# Minibinder mutations against a Cyanobacteriota lipoprotein

The target is a lipoprotein from Cyanobacteriota, possibly a single domain of it.

Target sequence: MEPDSLPTEVILTYPRRSLGKINLDWTPQPGNYLNLEGQTYAVLERSHRYQYKLGGYQLQKIALYVQSAPNTADRSLYNGRWVVGDATCQFNAHSEIMRCAVNPDGPCDRCRHYEPSAAAG

Starting binder: SREFYKKARKIMKAIKNILKENPGKLRKVEYKGYIIAAYYEDGELQVEIQDSNYNSLAVLILNKDNKVFVIKSDKSLSEEDKLEIIEEVKKELQ

Computed backbone of the complex, before any changes:
Amino acid sequence: MEPDSLPTEVILTYPRRSLGKINLDWTPQPGNYLNLEGQTYAVLERSHRYQYKLGGYQLQKIALYVQSAPNTADRSLYNGRWVVGDATCQFNAHSEIMRCAVNPDGPCDRCRHYEPSAAAG
Amino acid sequence: SREFYKKARKIMKAIKNILKENPGKLRKVEYKGYIIAAYYEDGELQVEIQDSNYNSLAVLILNKDNKVFVIKSDKSLSEEDKLEIIEEVKKELQ
């Protein structure tokens, strides 16, 4: 059994930055969600980061890569796949991990920046 | 073996150089039921191989001096398996 006492660094994938280090008593996996300070995040990837210390590489932290996920099912279909946010919006990135550049945290419902994209062609 | 490390270094140097030109990118490759992630940070490349249940099977590092370290390697992964997998990572990045 691996000890779970190592801090977990939670890394937002867009914009790329650390959300901080937390101590978890469970092992989040891709497809799980976590809540940090009232915000929900979807886990995209979990990695084990090693650093060279005392004559060898030692496990120093768990890196957990996440994206913002609102508590609501704030997703839509684009070309048969689910994307974050409202795919009908001109600014939507059509991405499973990134909503848009103008209101990246959402919500898209009643967003002041919403502009419909061209429906045809 | 020594031949494994020579081959791994060549492949990993290529991966390292590609990721240096695309900093900050997280690269995830799925191959033969493995999930592979390559991370470049502070002059070092780390490649982690996981199974389909996200168990960590192997971690390979190319350090700042381009020396290869195998931090862990599950017995289910032969040296040839690891070479095949990291070659696939290189191909996917190209």

Every structure and binding effect here is predicted by computer, not measured.

## 1. Y39→V and F69→Y

Binder Y39, on strand 2, lies against target R49, and binder F69, on strand 5, rests on target Y57. The doubly mutated binder is predicted to grip the target more tightly.

V39 makes no lasting target contact, while Y69 keeps the contact with Y57. Valine favors strands and may relieve crowding, but the gain cannot be assigned to either mutation alone. This mutant becomes the working design.

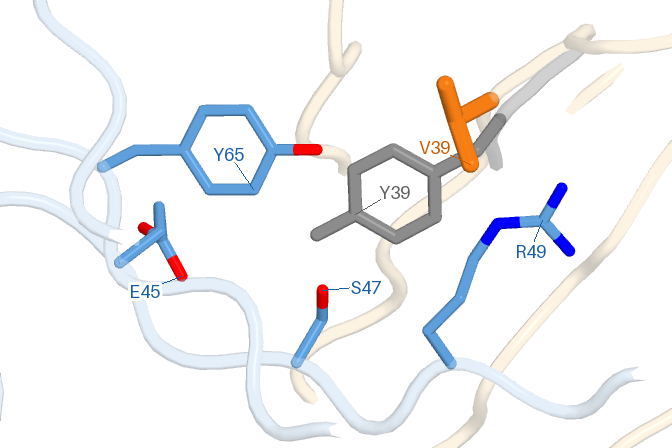
Y39→V near target E45, S47, R49 and Y65, with the old side chain gray, the new one orange and target residues blue. In every panel, a dashed line is a polar contact in that particular model; the description keeps to bonds found in a majority of the models.

## 2. K25→E

Binder K25 sits in a loop and only grazes target R16. Predicted binding with K25→E improves.

E25 is also at the edge of contact with R16. Elsewhere, binder Q50 gains a hydrogen bond to target E45, and binder K28 stops packing against that residue. The charge reversal plausibly turns repulsion from the arginine into attraction, which needs no close contact. The mutation is kept.

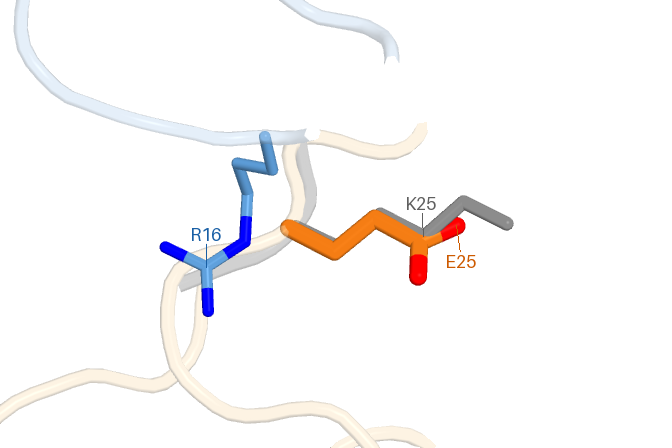
K25→E beside target R16.

## 3. I35→S

Binder I35, on strand 2, brushes target E45. The affinity prediction for I35→S shows no real departure from the working design.

The contact stays marginal with serine. Binder A37 now meets E45, and binder Q50 hydrogen-bonds to the backbone of target R46. The bulk of isoleucine appears to add little to binding here. I35 stays.

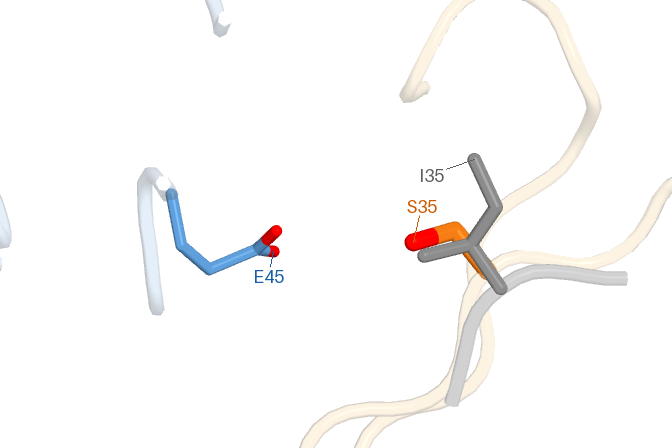
I35→S near target E45.

## 4. E48→N

Binder E48, on strand 3, lies against target H48 and hydrogen-bonds to both its backbone and its side chain. Modelled binding after E48→N is far weaker.

The mutant cannot be placed reliably on the target, so its contacts are unknown. Asparagine is shorter and uncharged, and probably cannot reproduce the hydrogen bonding of glutamate. The working design keeps E48.

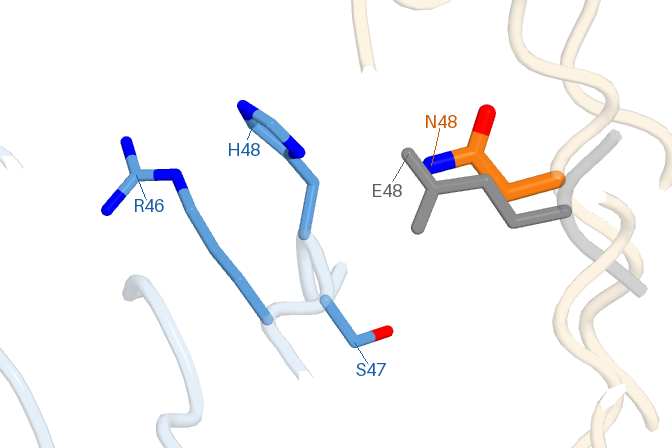
E48→N with target R46, S47 and H48.

## 5. E25→D and I71→P

Both positions are in binder loops: E25 skims target R16, and I71 rests against target Y50 and Y57. Under these mutations, computed affinity for the target goes up.

D25 still only skims R16, P71 stays against the same tyrosines, and binder I61 gains contact with Y50. Proline may stiffen the loop and let its neighbor settle onto the aromatic rings, although neither mutation is tested alone. Both enter the working design.

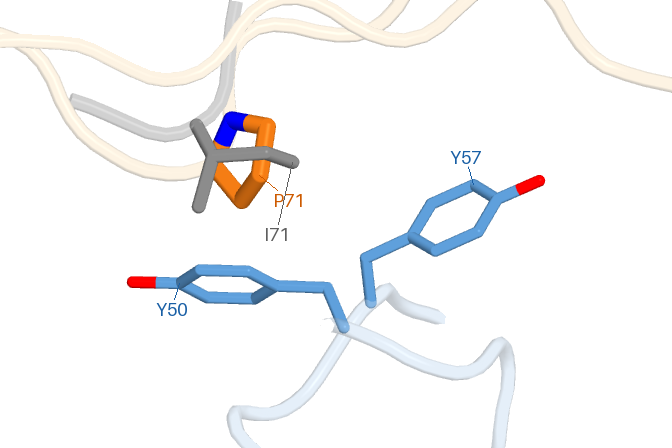
I71→P beside target Y50 and Y57.

## 6. I35→M and V59→I

Binder I35 has a glancing contact with target E45, while binder V59, on strand 4, sits against target Y50. This mutant's engagement with the target is expected to remain about steady.

M35 has no persistent target contact. I59 still meets Y50, but binder I61 no longer does. The larger side chain at 59 may simply trade one packing contact for another. Neither mutation is kept.

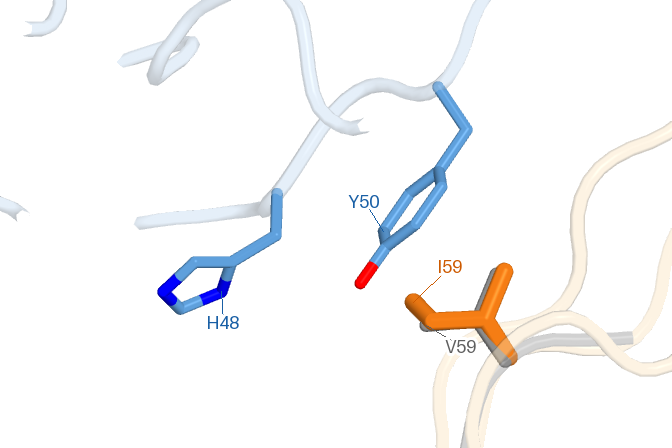
V59→I near target H48 and Y50.

## 7. Q50→A

In the working design, Q50 on strand 3 hydrogen-bonds to target E45. The Q50→A form of the binder is predicted to grip the target about as tightly.

Alanine loses touch with the target, while the backbone of binder Y54 gains a hydrogen bond to target R46. Either the glutamine's bond is worth little or the new one compensates. Q50 remains.

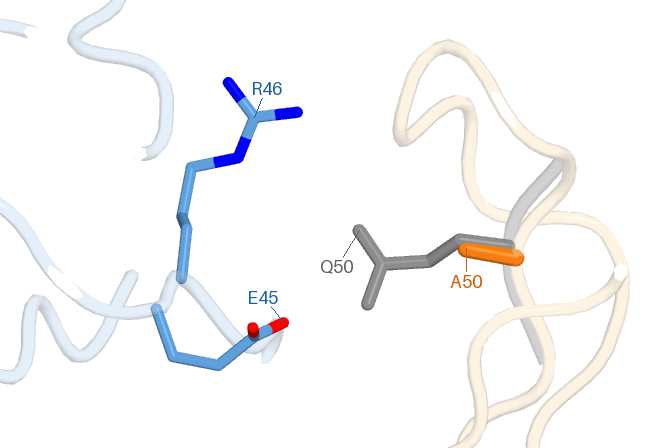
Q50→A with target E45 and R46.

## 8. V68→L

Binder V68, on strand 5, has no consistent contact with the target. Computed binding with V68→L holds.

Leucine makes none either. Side chains alternate faces along a strand, so with binder Y69 facing the target, position 68 probably points away. The mutation is set aside.

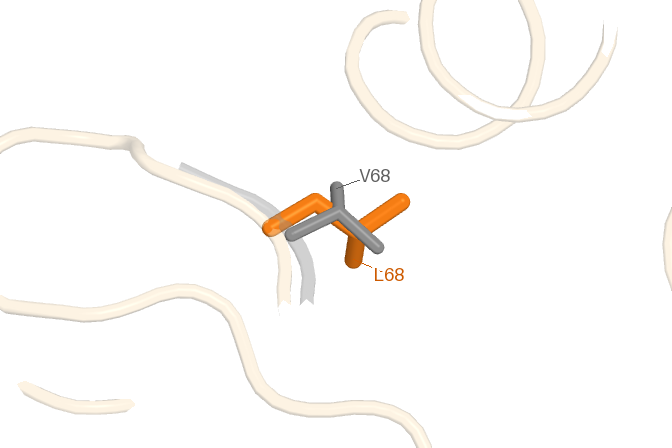
V68→L, with no target residue close enough to draw.

## 9. E48→M and Y54→F

Binder E48 fits against target S47 and H48, hydrogen-bonding to the histidine's backbone and side chain. Binder Y54, in a loop, leans on target P30. The affinity prediction for the pair is a steep decline from the working design.

No dependable bound arrangement emerges. Methionine offers length but lacks the carboxylate for those hydrogen bonds. Given the result of E48→N, position 48 is the likelier cause, though losing the Y54 hydroxyl may contribute. Both mutations are dropped.

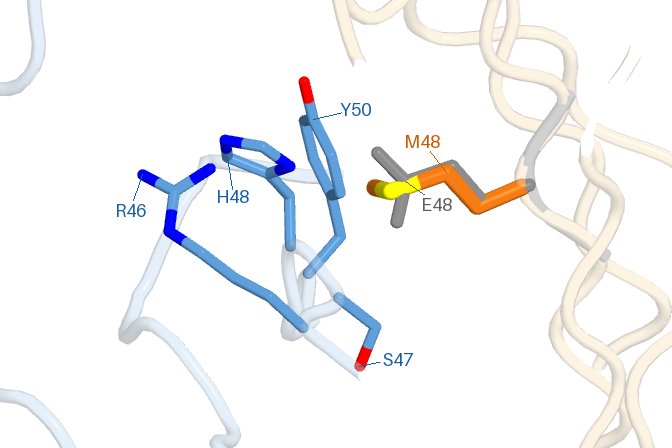
E48→M, laid onto the earlier design's pose, with target R46, S47, H48 and Y50.

## 10. K28→R and P71→L

Binder K28, on strand 1, forms a salt bridge with target E45, and binder P71 nestles against target Y50 and Y57. Predicted binding after these mutations is weaker.

R28 keeps the salt bridge and also packs against E45, and L71 still touches the tyrosines. Binder V39 gains contact with target R49, but binder I61 loses target Y50. That loss reverses a change seen when P71 arrived, suggesting that proline suits this loop better than leucine or isoleucine, though R28 could share responsibility. Neither is carried forward.

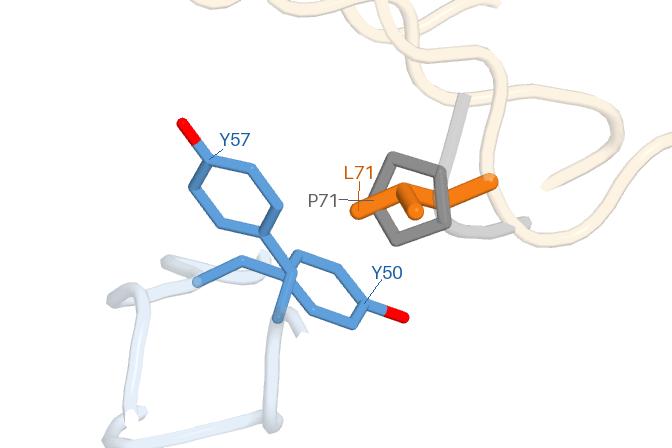
P71→L beside target Y50 and Y57.

## 11. I61→R

Binder I61, on strand 4, packs against target Y50 and Y57. Under I61→R, modelled affinity goes down sharply.

Arginine reaches the same tyrosines, and the backbone of binder G24 gains a hydrogen bond to target R16, so the contacts alone do not explain the drop. One possibility is the cost of partly burying a charge where a compact hydrophobic group sat. I61 is retained.

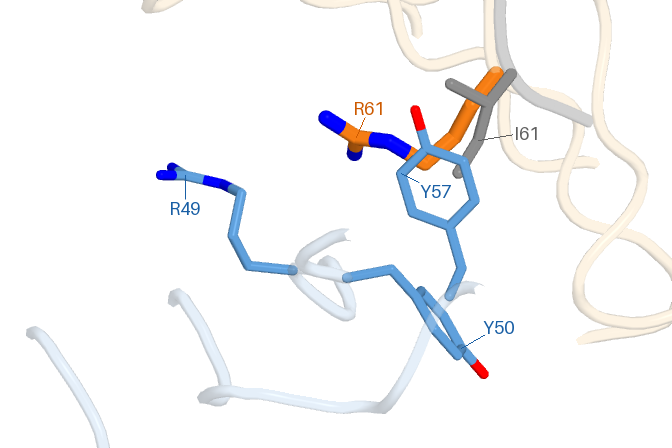
I61→R with target R49, Y50 and Y57.

## 12. S56→P

Binder S56, in a loop, just reaches target H48. The S56→P mutant's predicted engagement with the target remains roughly steady.

Proline makes fuller contact with the histidine, but this may be too small a gain to matter, or may be offset by constraining the loop. The working design keeps S56.

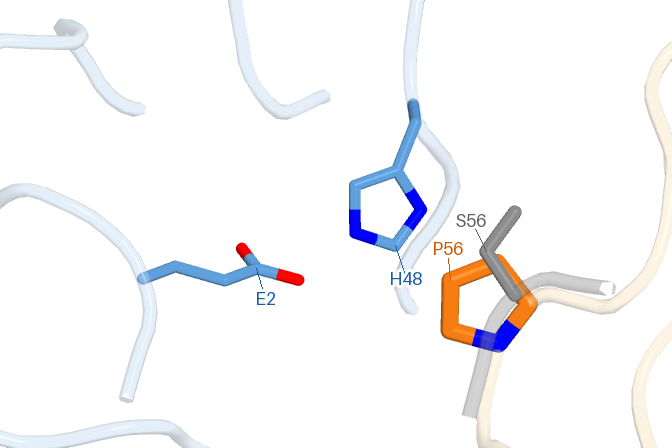
S56→P near target E2 and H48.

## 13. A37→L

Binder A37, on strand 2, makes no stable contact with the target. The A37→L form is predicted to grip the target more tightly.

L37 packs against target E45 and S47, and binder E48 gains a hydrogen bond to S47. Leucine probably fills space over the target strand that alanine leaves open, and may help position the glutamate. L37 joins the working design.

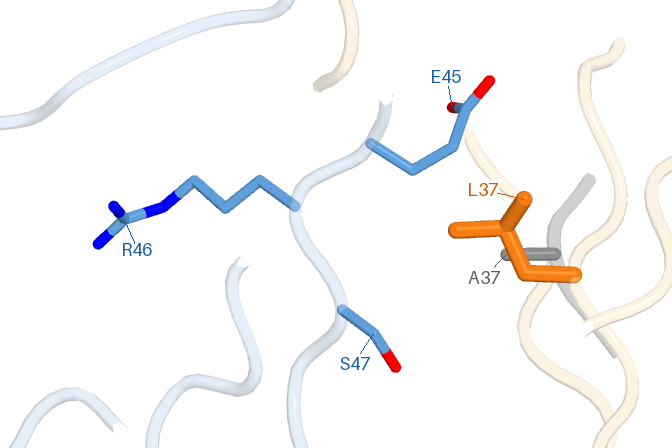
A37→L with target E45, R46 and S47.

## 14. E44→L

Binder E44, on strand 3, lies along target Y57 and hydrogen-bonds to it. Modelled binding with E44→L holds.

Leucine preserves the packing without the hydrogen bond. That bond may contribute little, or hydrophobic contact with the ring may make up for it. E44 stays.

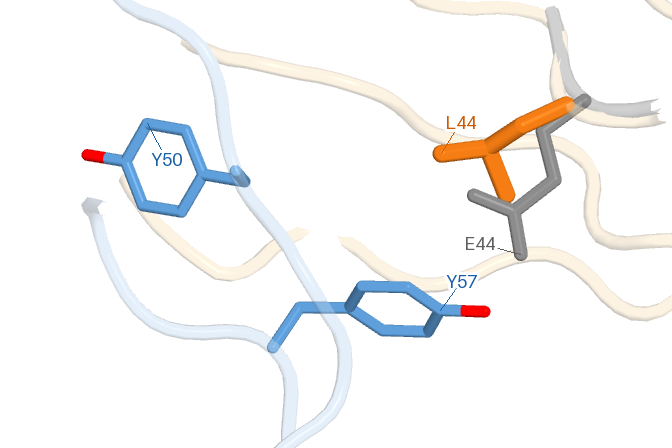
E44→L near target Y50 and Y57.

## 15. D25→E and Q50→R

In the current working design, D25 forms a salt bridge with target R16, and Q50 hydrogen-bonds to the backbone of target R46. The affinity prediction for this mutant is a decline.

E25 only grazes R16. R50 keeps the backbone bond and adds a hydrogen bond to target Q29 and a salt bridge with target E45. However, binder E48 loses its bond to target S47, and binder S56 no longer packs against target H48. These losses and the missing R16 bridge may outweigh the additions, but the mutations' effects cannot be separated. Neither is adopted.

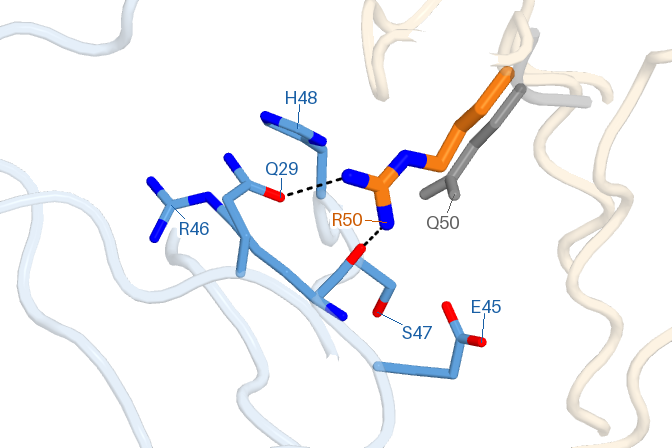
Q50→R among target Q29, E45, R46, S47 and H48.

## 16. L26→I

Binder L26, in a loop, rests against target E45 and Y65. Computed binding after L26→I is about the same.

Isoleucine keeps Y65 and gives up E45, which suggests that the tyrosine is the more useful partner. L26 is retained.

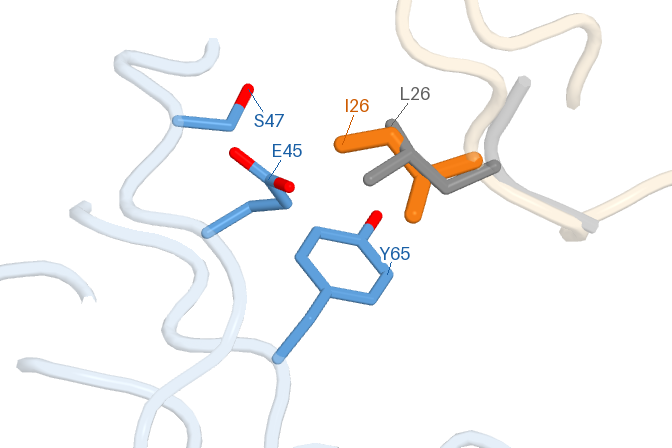
L26→I near target E45, S47 and Y65.

## The final design

Mutant 13 ranks best overall, carrying K25→D, A37→L, Y39→V, F69→Y and I71→P relative to the start. Its predicted binding is far better than the starting binder's, and its interface is modelled with confidence.

Final binder: SREFYKKARKIMKAIKNILKENPGDLRKVEYKGYIILAVYEDGELQVEIQDSNYNSLAVLILNKDNKVYVPKSDKSLSEEDKLEIIEEVKKELQ

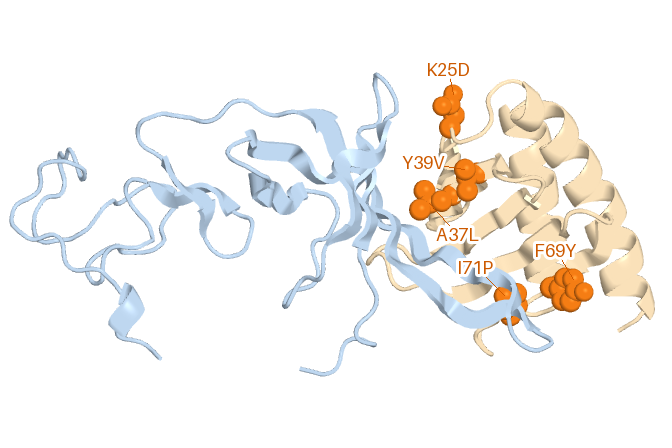
The final complex, with the target pale blue, the binder pale orange and side chains that differ from the start as orange spheres.

## What this target wants from a binder

The predictions favor hydrogen bonding along the target strand from E45 to Y50. Glutamate at binder position 48 appears central, engaging target S47 and H48. Binder Q46, never varied, bonds to the backbone of target H48 and Y50, and leucine at binder position 37 adds useful packing nearby.

Over target Y50 and Y57, they favor uncharged packing from binder V59, I61, Y69 and P71, with the clearest evidence for I61. The binder's V39, Y69 and P71 each arrived with another mutation, so their individual value is uncertain. Near target R16, an acidic residue at binder position 25 is preferred to lysine.

Binder positions 26, 35, 44, 56 and 68 tolerate the substitutions tried, and position 50 tolerates alanine. The predictions argue most strongly against replacing binder E48 or putting arginine at 61, and also against pairing R28 with L71 or E25 with R50, despite the new contacts those mutants make.